Fitting a minibinder to a bacterial RNA-binding protein

A lysine stands on a strand of the target, its positive charge beside a patch of leucine, valine and isoleucine side chains. The target is an RNA-binding protein from Erysipelotrichaceae, possibly one domain of it, and a 94-residue minibinder meets this surface with its first and fourth helices. All structures and binding outcomes here are computer predictions, not measurements.

Target: MLRKNAQALRPIVQVGKDGIGENMIRSLNNALEARELVKCTLLKTSPVGSREAAIECAGRTHSEIIQIIGHTFVLYRRSDKNIMGLKK

Starting binder: SDNISSILFIIIKLTGFLRGEPSGKDLDKVKSFFDNIAEKTEGLLDSSDAKQMKSFQSKFNKVDFEKISKDELAELFEELVDIYTLVYDAEASQ

The predicted pose of the binder on its target:
Amino acid sequence: MLRKNAQALRPIVQVGKDGIGENMIRSLNNALEARELVKCTLLKTSPVGSREAAIECAGRTHSEIIQIIGHTFVLYRRSDKNIMGLKK
Amino acid sequence: SDNISSILFIIIKLTGFLRGEPSGKDLDKVKSFFDNIAEKTEGLLDSSDAKQMKSFQSKFNKVDFEKISKDELAELFEELVDIYTLVYDAEASQ
Repeated sequence: MLRKNAQALRPIVQVGKDGIGENMIRSLNNALEARELVKCTLLKTSPVGSREAAIECAGRTHSEIIQIIGHTFVLYRRSDKNIMGLKK
Repeated sequence: SDNISSILFIIIKLTGFLRGEPSGKDLDKVKSFFDNIAEKTEGLLDSSDAKQMKSFQSKFNKVDFEKISKDELAELFEELVDIYTLVYDAEASQ
């Protein structure tokens, strides 16, 4: 039996009450390297808003803030895989 | 793969449009790209994900990019990112 529920469609990285720590940034870097595009969400317990979290995460991972949508934000960073095919 | 590269391309085009770039003609082209992606990924997705893809495909094709509100466009963008994720995960599990 497959468990295909809302969790399978949830953001890859979450910001909780402890905010943006080293383990979270490490997970985000790994996700950006694999997928280039990563959706992050703030839990209700987050001490900061989505704009502040997006700025800190983007700065610490050297990624671009693509969009901030309510309690979520989307980051992009080109990886060695270059999924988008950006050249020149 | 070509599918996830194409979805990512569409996401970046929508980002430009959200930021005020004039690109309405290019946005019409991305509708046909998405139709091809939906067809190519049909066999990779389980029934739940295929239903989500088909629902989004119908919604995306009905969008009038000249009239869409910023709030509606942001919702569309988030849904497209969800589609990227499910196609990425489906291909990664092959």

Each variant is made from the template, the best design so far, and compared with it. Substitutions are always in the binder.

Problem. Is I12Y predicted to outperform the template?

Solution. No, it underperforms. I12, on helix 1, rests against target M84, and with tyrosine no reliable pose emerges. The large ring may fit poorly there.

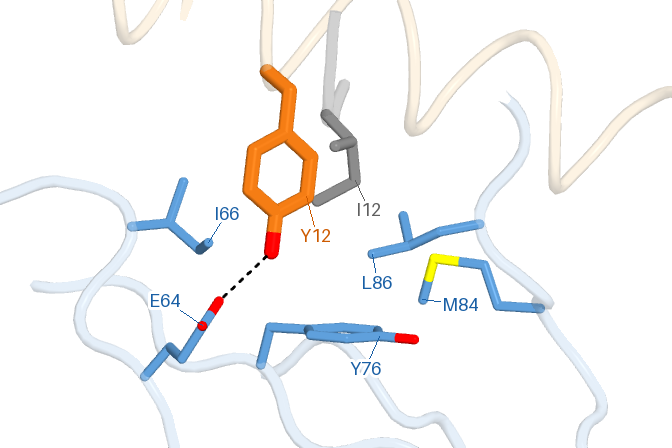
I12Y near target I66, Y76 and M84, with the old side chain gray, the new one orange and target residues blue. Only one of the repeated predictions is pictured each time, with dashes for its possible hydrogen bonds; some don't hold up in repeat predictions, and the text doesn't count them.

Problem. What is the verdict on T15R?

Solution. Unfavourable, with weaker predicted binding. T15, on helix 1, lies against target I66. Arginine leaves the placement uncertain, perhaps because a long, charged chain suits that nonpolar neighbour badly.

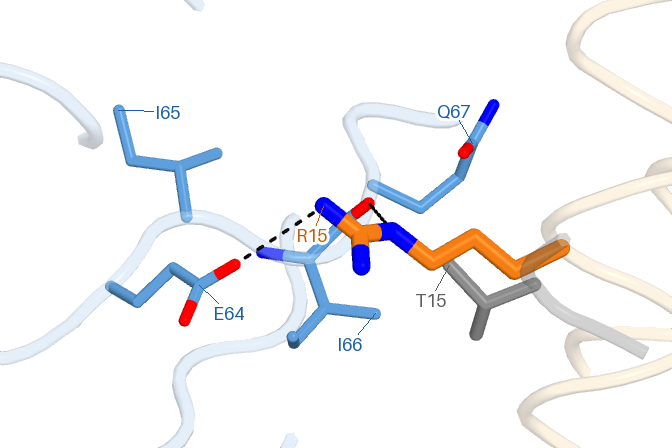
T15R beside target E64, I65, I66 and Q67.

Problem. Does D2N enhance, reduce or preserve predicted affinity?

Solution. It enhances it, and this variant becomes the template. Neither residue, at the start of helix 1, holds a steady target contact. Binder S5 gains packing on target I83 and binder E78 loses it on target I69, which does not clearly explain the improvement.

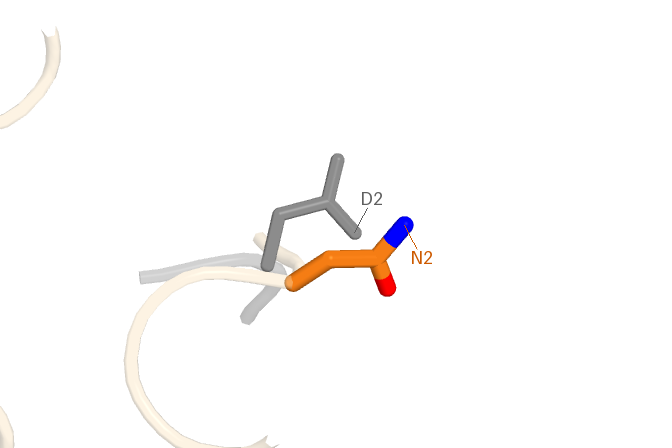
D2N, with no target residue close enough to draw.

Problem. Is I12K expected to bind better than the template?

Solution. No, it does worse. Lysine gives up the contact with target M84 and the pose shifts: binder A74 reaches target I69, but binder I4 and S5 leave target I83. A charge seems unwelcome beside the oily methionine.

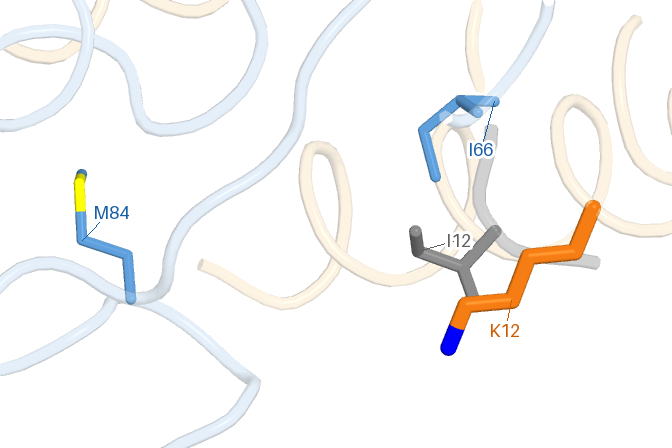
I12K near target I66 and M84.

Problem. How does Y88E fare?

Solution. Unfavourably, with weaker computed binding. Y88, on helix 4, lies against target A34 and R35 and hydrogen-bonds to target K81 and the A34 backbone. Glutamate yields no dependable pose despite the positive neighbours, suggesting that the ring matters more than an opposite charge.

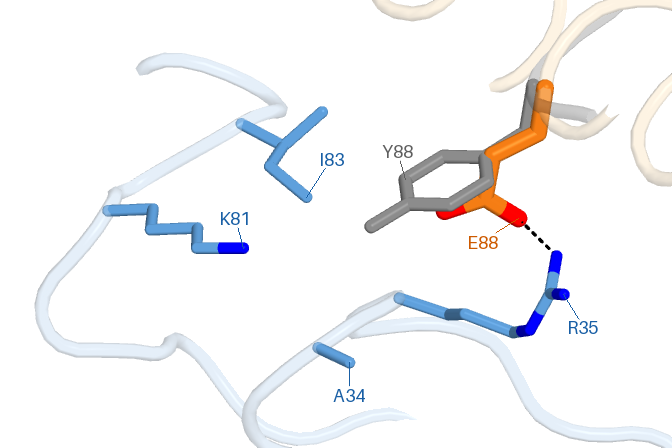
Y88E among target A34, R35, K81 and I83.

Problem. Classify S5V with Y84W by its predicted effect on affinity.

Solution. Strongly affinity-reducing. S5, on helix 1, hydrogen-bonds to the backbone of target I83. Y84, on helix 4, bonds to the backbone of target R35 and covers L37. Both hydroxyls vanish and no convincing pose remains, but neither substitution can be blamed alone.

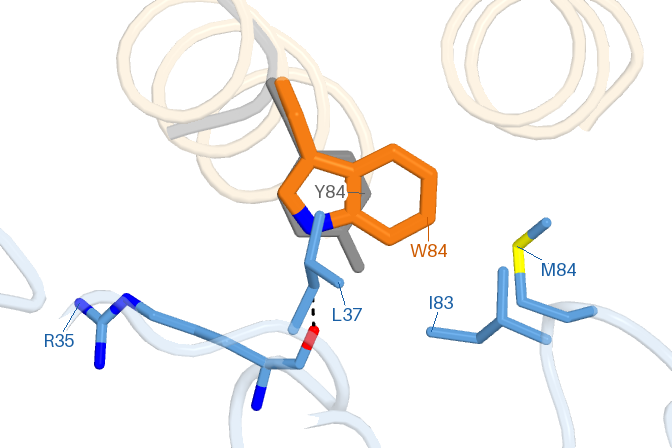
Y84W near target R35, L37, I83 and M84.

Problem. Does E78R beat the template in predicted binding?

Solution. No, it falls short. E78, on helix 4, forms a salt bridge with target K39. Arginine gives no settled pose, probably because repulsion replaces attraction.

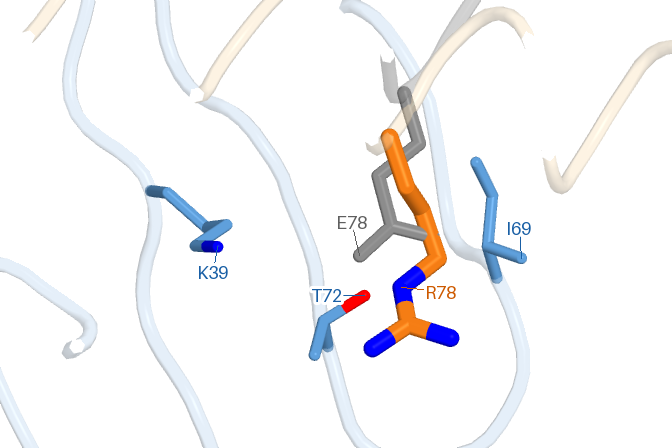
E78R beside target K39, I69 and T72.

Problem. What is the verdict on R19I?

Solution. Unfavourable, with much weaker predicted binding. R19 reaches from helix 1 to hydrogen-bond with the backbone of target I65 and I66. Isoleucine's side chain cannot do this, which may be why the placement becomes uncertain.

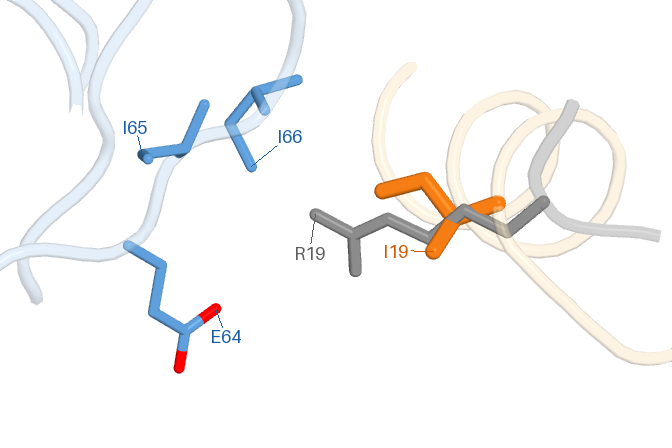
R19I near target E64, I65 and I66.

Problem. Does V81S raise, lower or preserve modelled affinity?

Solution. It lowers it sharply. V81, on helix 4, nestles among target L37, K39 and V74. Small, polar serine gives no reliable pose, presumably because it leaves this hydrophobic spot underfilled.

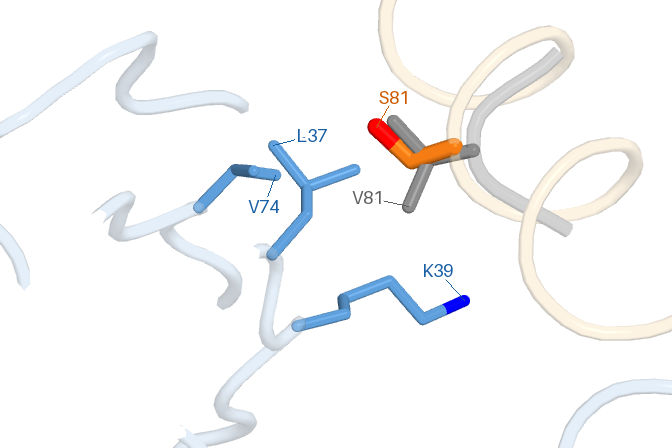
V81S among target L37, K39 and V74.

Problem. Is I83V predicted to outperform the template?

Solution. No, it does far worse, with no trustworthy pose. Binder I83, on helix 4, has no steady target contact, so the interface offers no explanation. The smaller valine might loosen the binder's own packing.

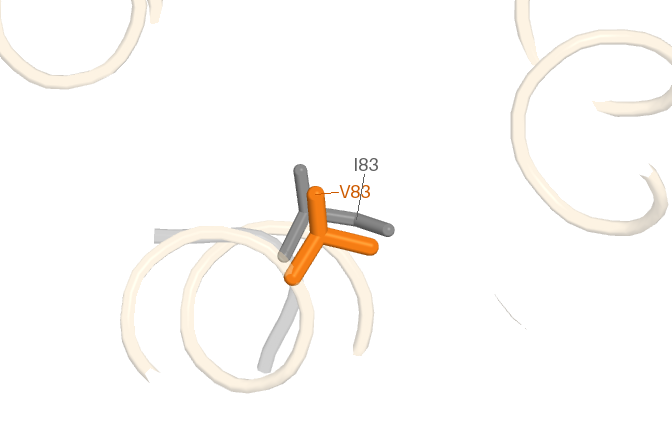
Binder I83V, with no target residue near enough to show.

Problem. How should I4M be judged?

Solution. Unfavourable, as predicted binding weakens. On helix 1, methionine touches target I83 just as isoleucine does, but binder S5 stops packing there. The stiffer, branched isoleucine may seat the helix better.

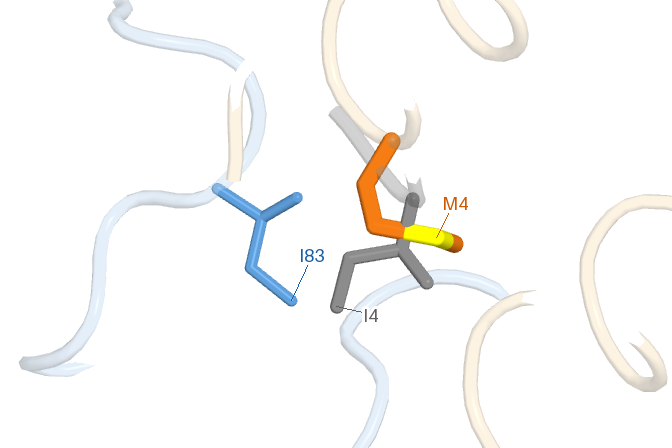
I4M against target I83.

Problem. Classify L18M with Y88F by its computed effect on affinity.

Solution. Affinity-enhancing, and both substitutions enter the template. M18, on helix 1, keeps leucine's contact with target Q67. F88 still covers target A34 and R35 but lacks tyrosine's hydrogen bonds, and binder T85 eases off target R10. The hydroxyl appears dispensable, although the gain cannot be assigned to either substitution.

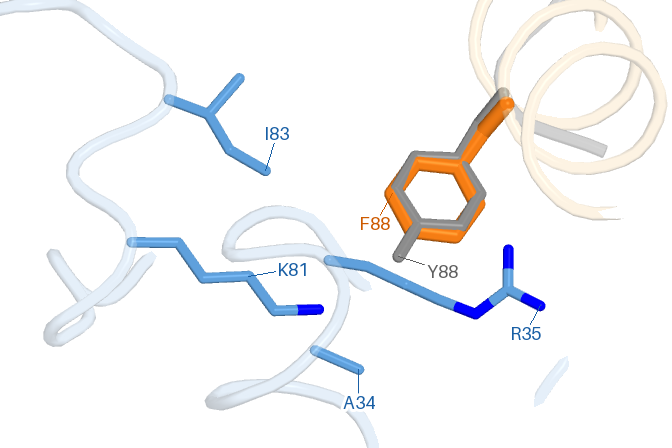
Y88F near target A34, R35, K81 and I83.

Problem. Is F88H expected to improve on the template?

Solution. No, it underperforms. Histidine keeps target R35 and hydrogen-bonds to the A34 backbone, but no longer packs against A34, while binder I4 and S5 lose target I83. A larger, less polar ring seems to be worth more than that bond.

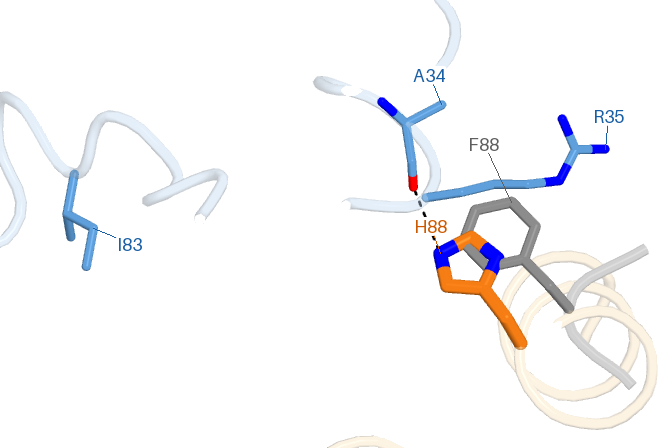
F88H beside target A34, R35 and I83.

Problem. What is the verdict on Q52I with F88L?

Solution. Unfavourable, with far weaker predicted binding. On helix 3, I52 touches target N5, where glutamine has no steady partner. L88 keeps target R35 but loses A34, and binder S5, T15 and V81 also shed packing. Losing the ring may contribute, but the effects cannot be separated.

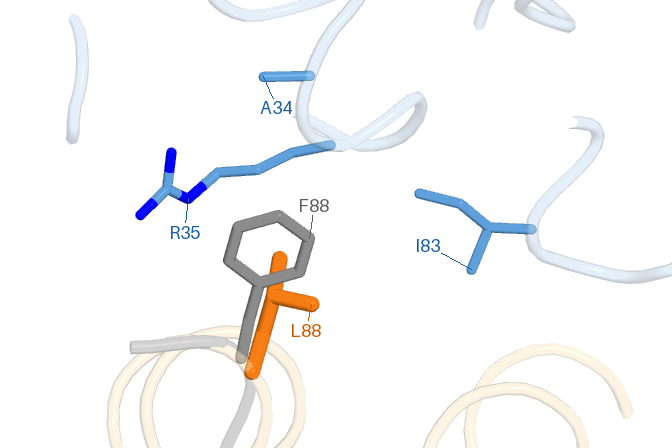
F88L beside target A34, R35 and I83.

Problem. Does F77Q enhance, reduce or preserve predicted affinity?

Solution. It enhances it, and Q77 joins the template. F77, on helix 4, lies across target I66, Q67, I69 and V74. Glutamine instead hydrogen-bonds to Q67, as does the backbone of binder A74 now. Binder T15 and R19 lose their contacts with target I66, and binder M18 leaves Q67. Satisfying the polar Q67 apparently outweighs these losses.

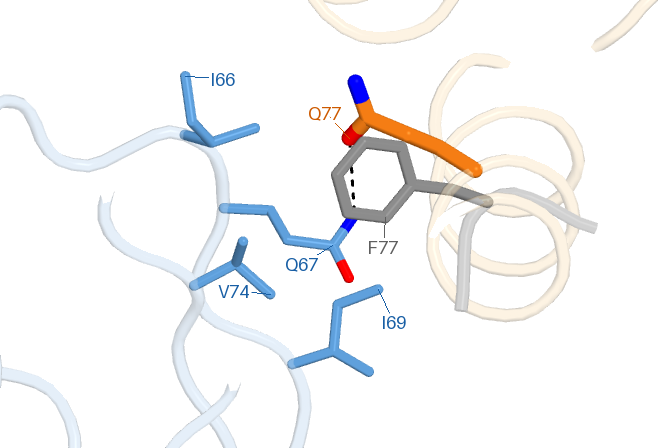
F77Q near target I66, Q67, I69 and V74.

Problem. On this updated template, is I12K predicted to bind better?

Solution. No, it does far worse. I12 now touches target Y76 as well as M84, and lysine keeps only Y76. The pose shifts, and binder S5 and L8 stop packing against target I83. Again, charge seems ill suited to this spot.

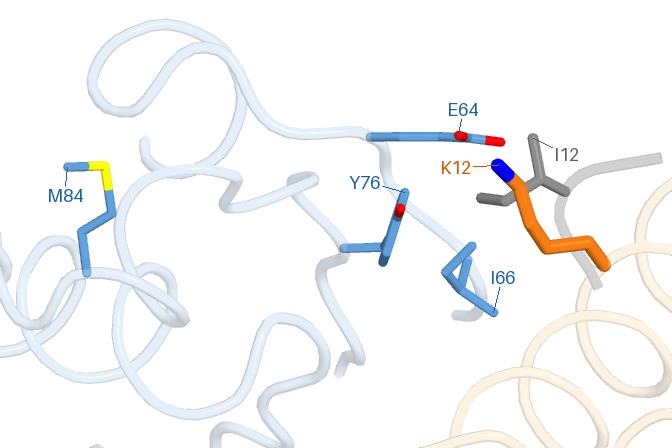
I12K near target E64, I66, Y76 and M84.

Problem. How does I12F with E78A fare?

Solution. Unfavourably, with much weaker computed binding and no dependable pose. Phenylalanine adds bulk where I12 meets target Y76 and M84. Alanine removes E78's salt bridge to target K39, hydrogen bond to T72 and reach to I69. Either substitution could be responsible.

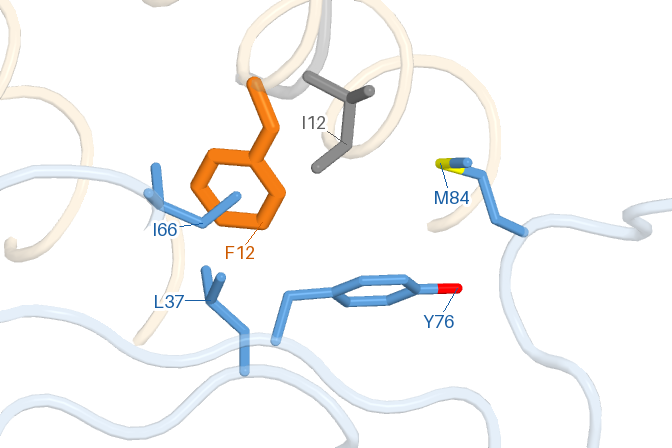
I12F, laid onto the template's pose, near target L37, I66, Y76 and M84.

Problem. Classify S5P with T85I by its predicted effect on affinity.

Solution. Affinity-reducing. Proline touches target M84 but loses serine's packing and backbone hydrogen bond at target I83, which binder L8 also leaves. On helix 4, T85 only grazes target R10 and R35, whereas isoleucine rests on target K39. The lost bond is a plausible cause, but it is not tested alone.

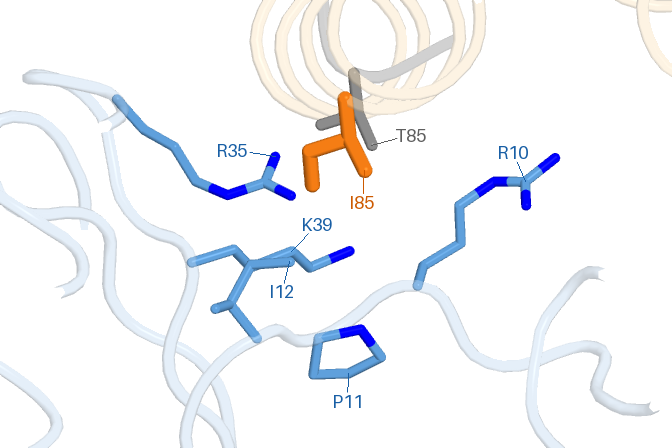
T85I near target R10, P11, I12, R35 and K39.

Problem. Does Y84F outperform the template in modelled binding?

Solution. No, it does far worse. The ring still covers target L37, but the hydrogen bond to the backbone of target R35 disappears, and binder L8 loses target I83. Since only the hydroxyl is removed, that bond is probably an important anchor.

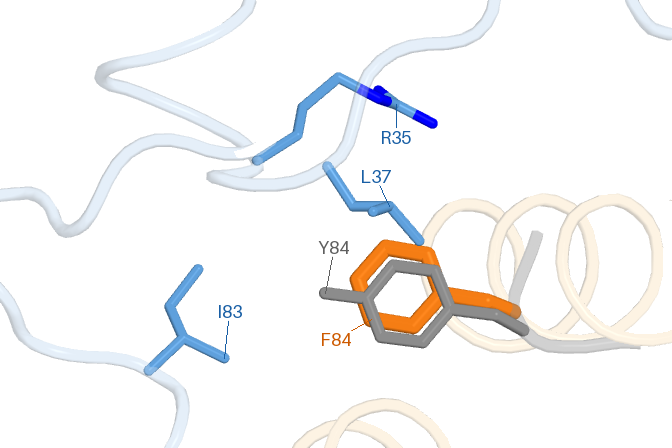
Y84F beside target R35, L37 and I83.

The best design overall carries D2N, L18M, F77Q and Y88F. It is predicted to bind far better than the starting binder, with a confidently modelled interface.

Final binder: SNNISSILFIIIKLTGFMRGEPSGKDLDKVKSFFDNIAEKTEGLLDSSDAKQMKSFQSKFNKVDFEKISKDELAELQEELVDIYTLVFDAEASQ

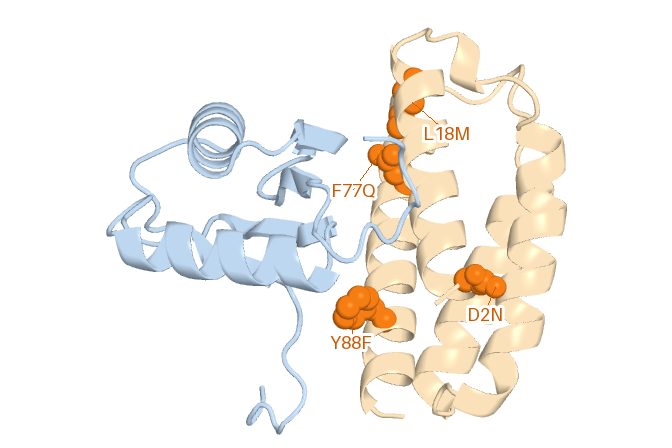
The final complex, with the target pale blue, the binder pale orange and side chains that differ from the start as orange spheres.

The predictions favour a hydrophobic centre bordered by well-placed polar groups. Binder L8, I11, I12 and V81 cover the surface formed by target L37, V74, Y76 and M84, with isoleucine preferred at 12 and valine at 81. Binder I4 and S5 hold target I83.

Around that centre, they favour tyrosine at binder position 84 for the backbone of target R35, arginine at 19 for target E64 and the I65 backbone, and glutamine at 77 for target Q67. Acidic side chains at 78 and 82 pair with target K39, and another at 89 pairs with R35, although 82 and 89 are never varied. Position 88 appears to suit a six-membered aromatic ring against R35. Away from the contacts, asparagine is favoured at 2 and isoleucine at 83.

The changes to avoid, by these predictions, are aromatic bulk or positive charge at binder position 12, arginine at 15 or 78, a small polar residue at 81, and loss of the hydrogen-bonding groups at 19 and 84.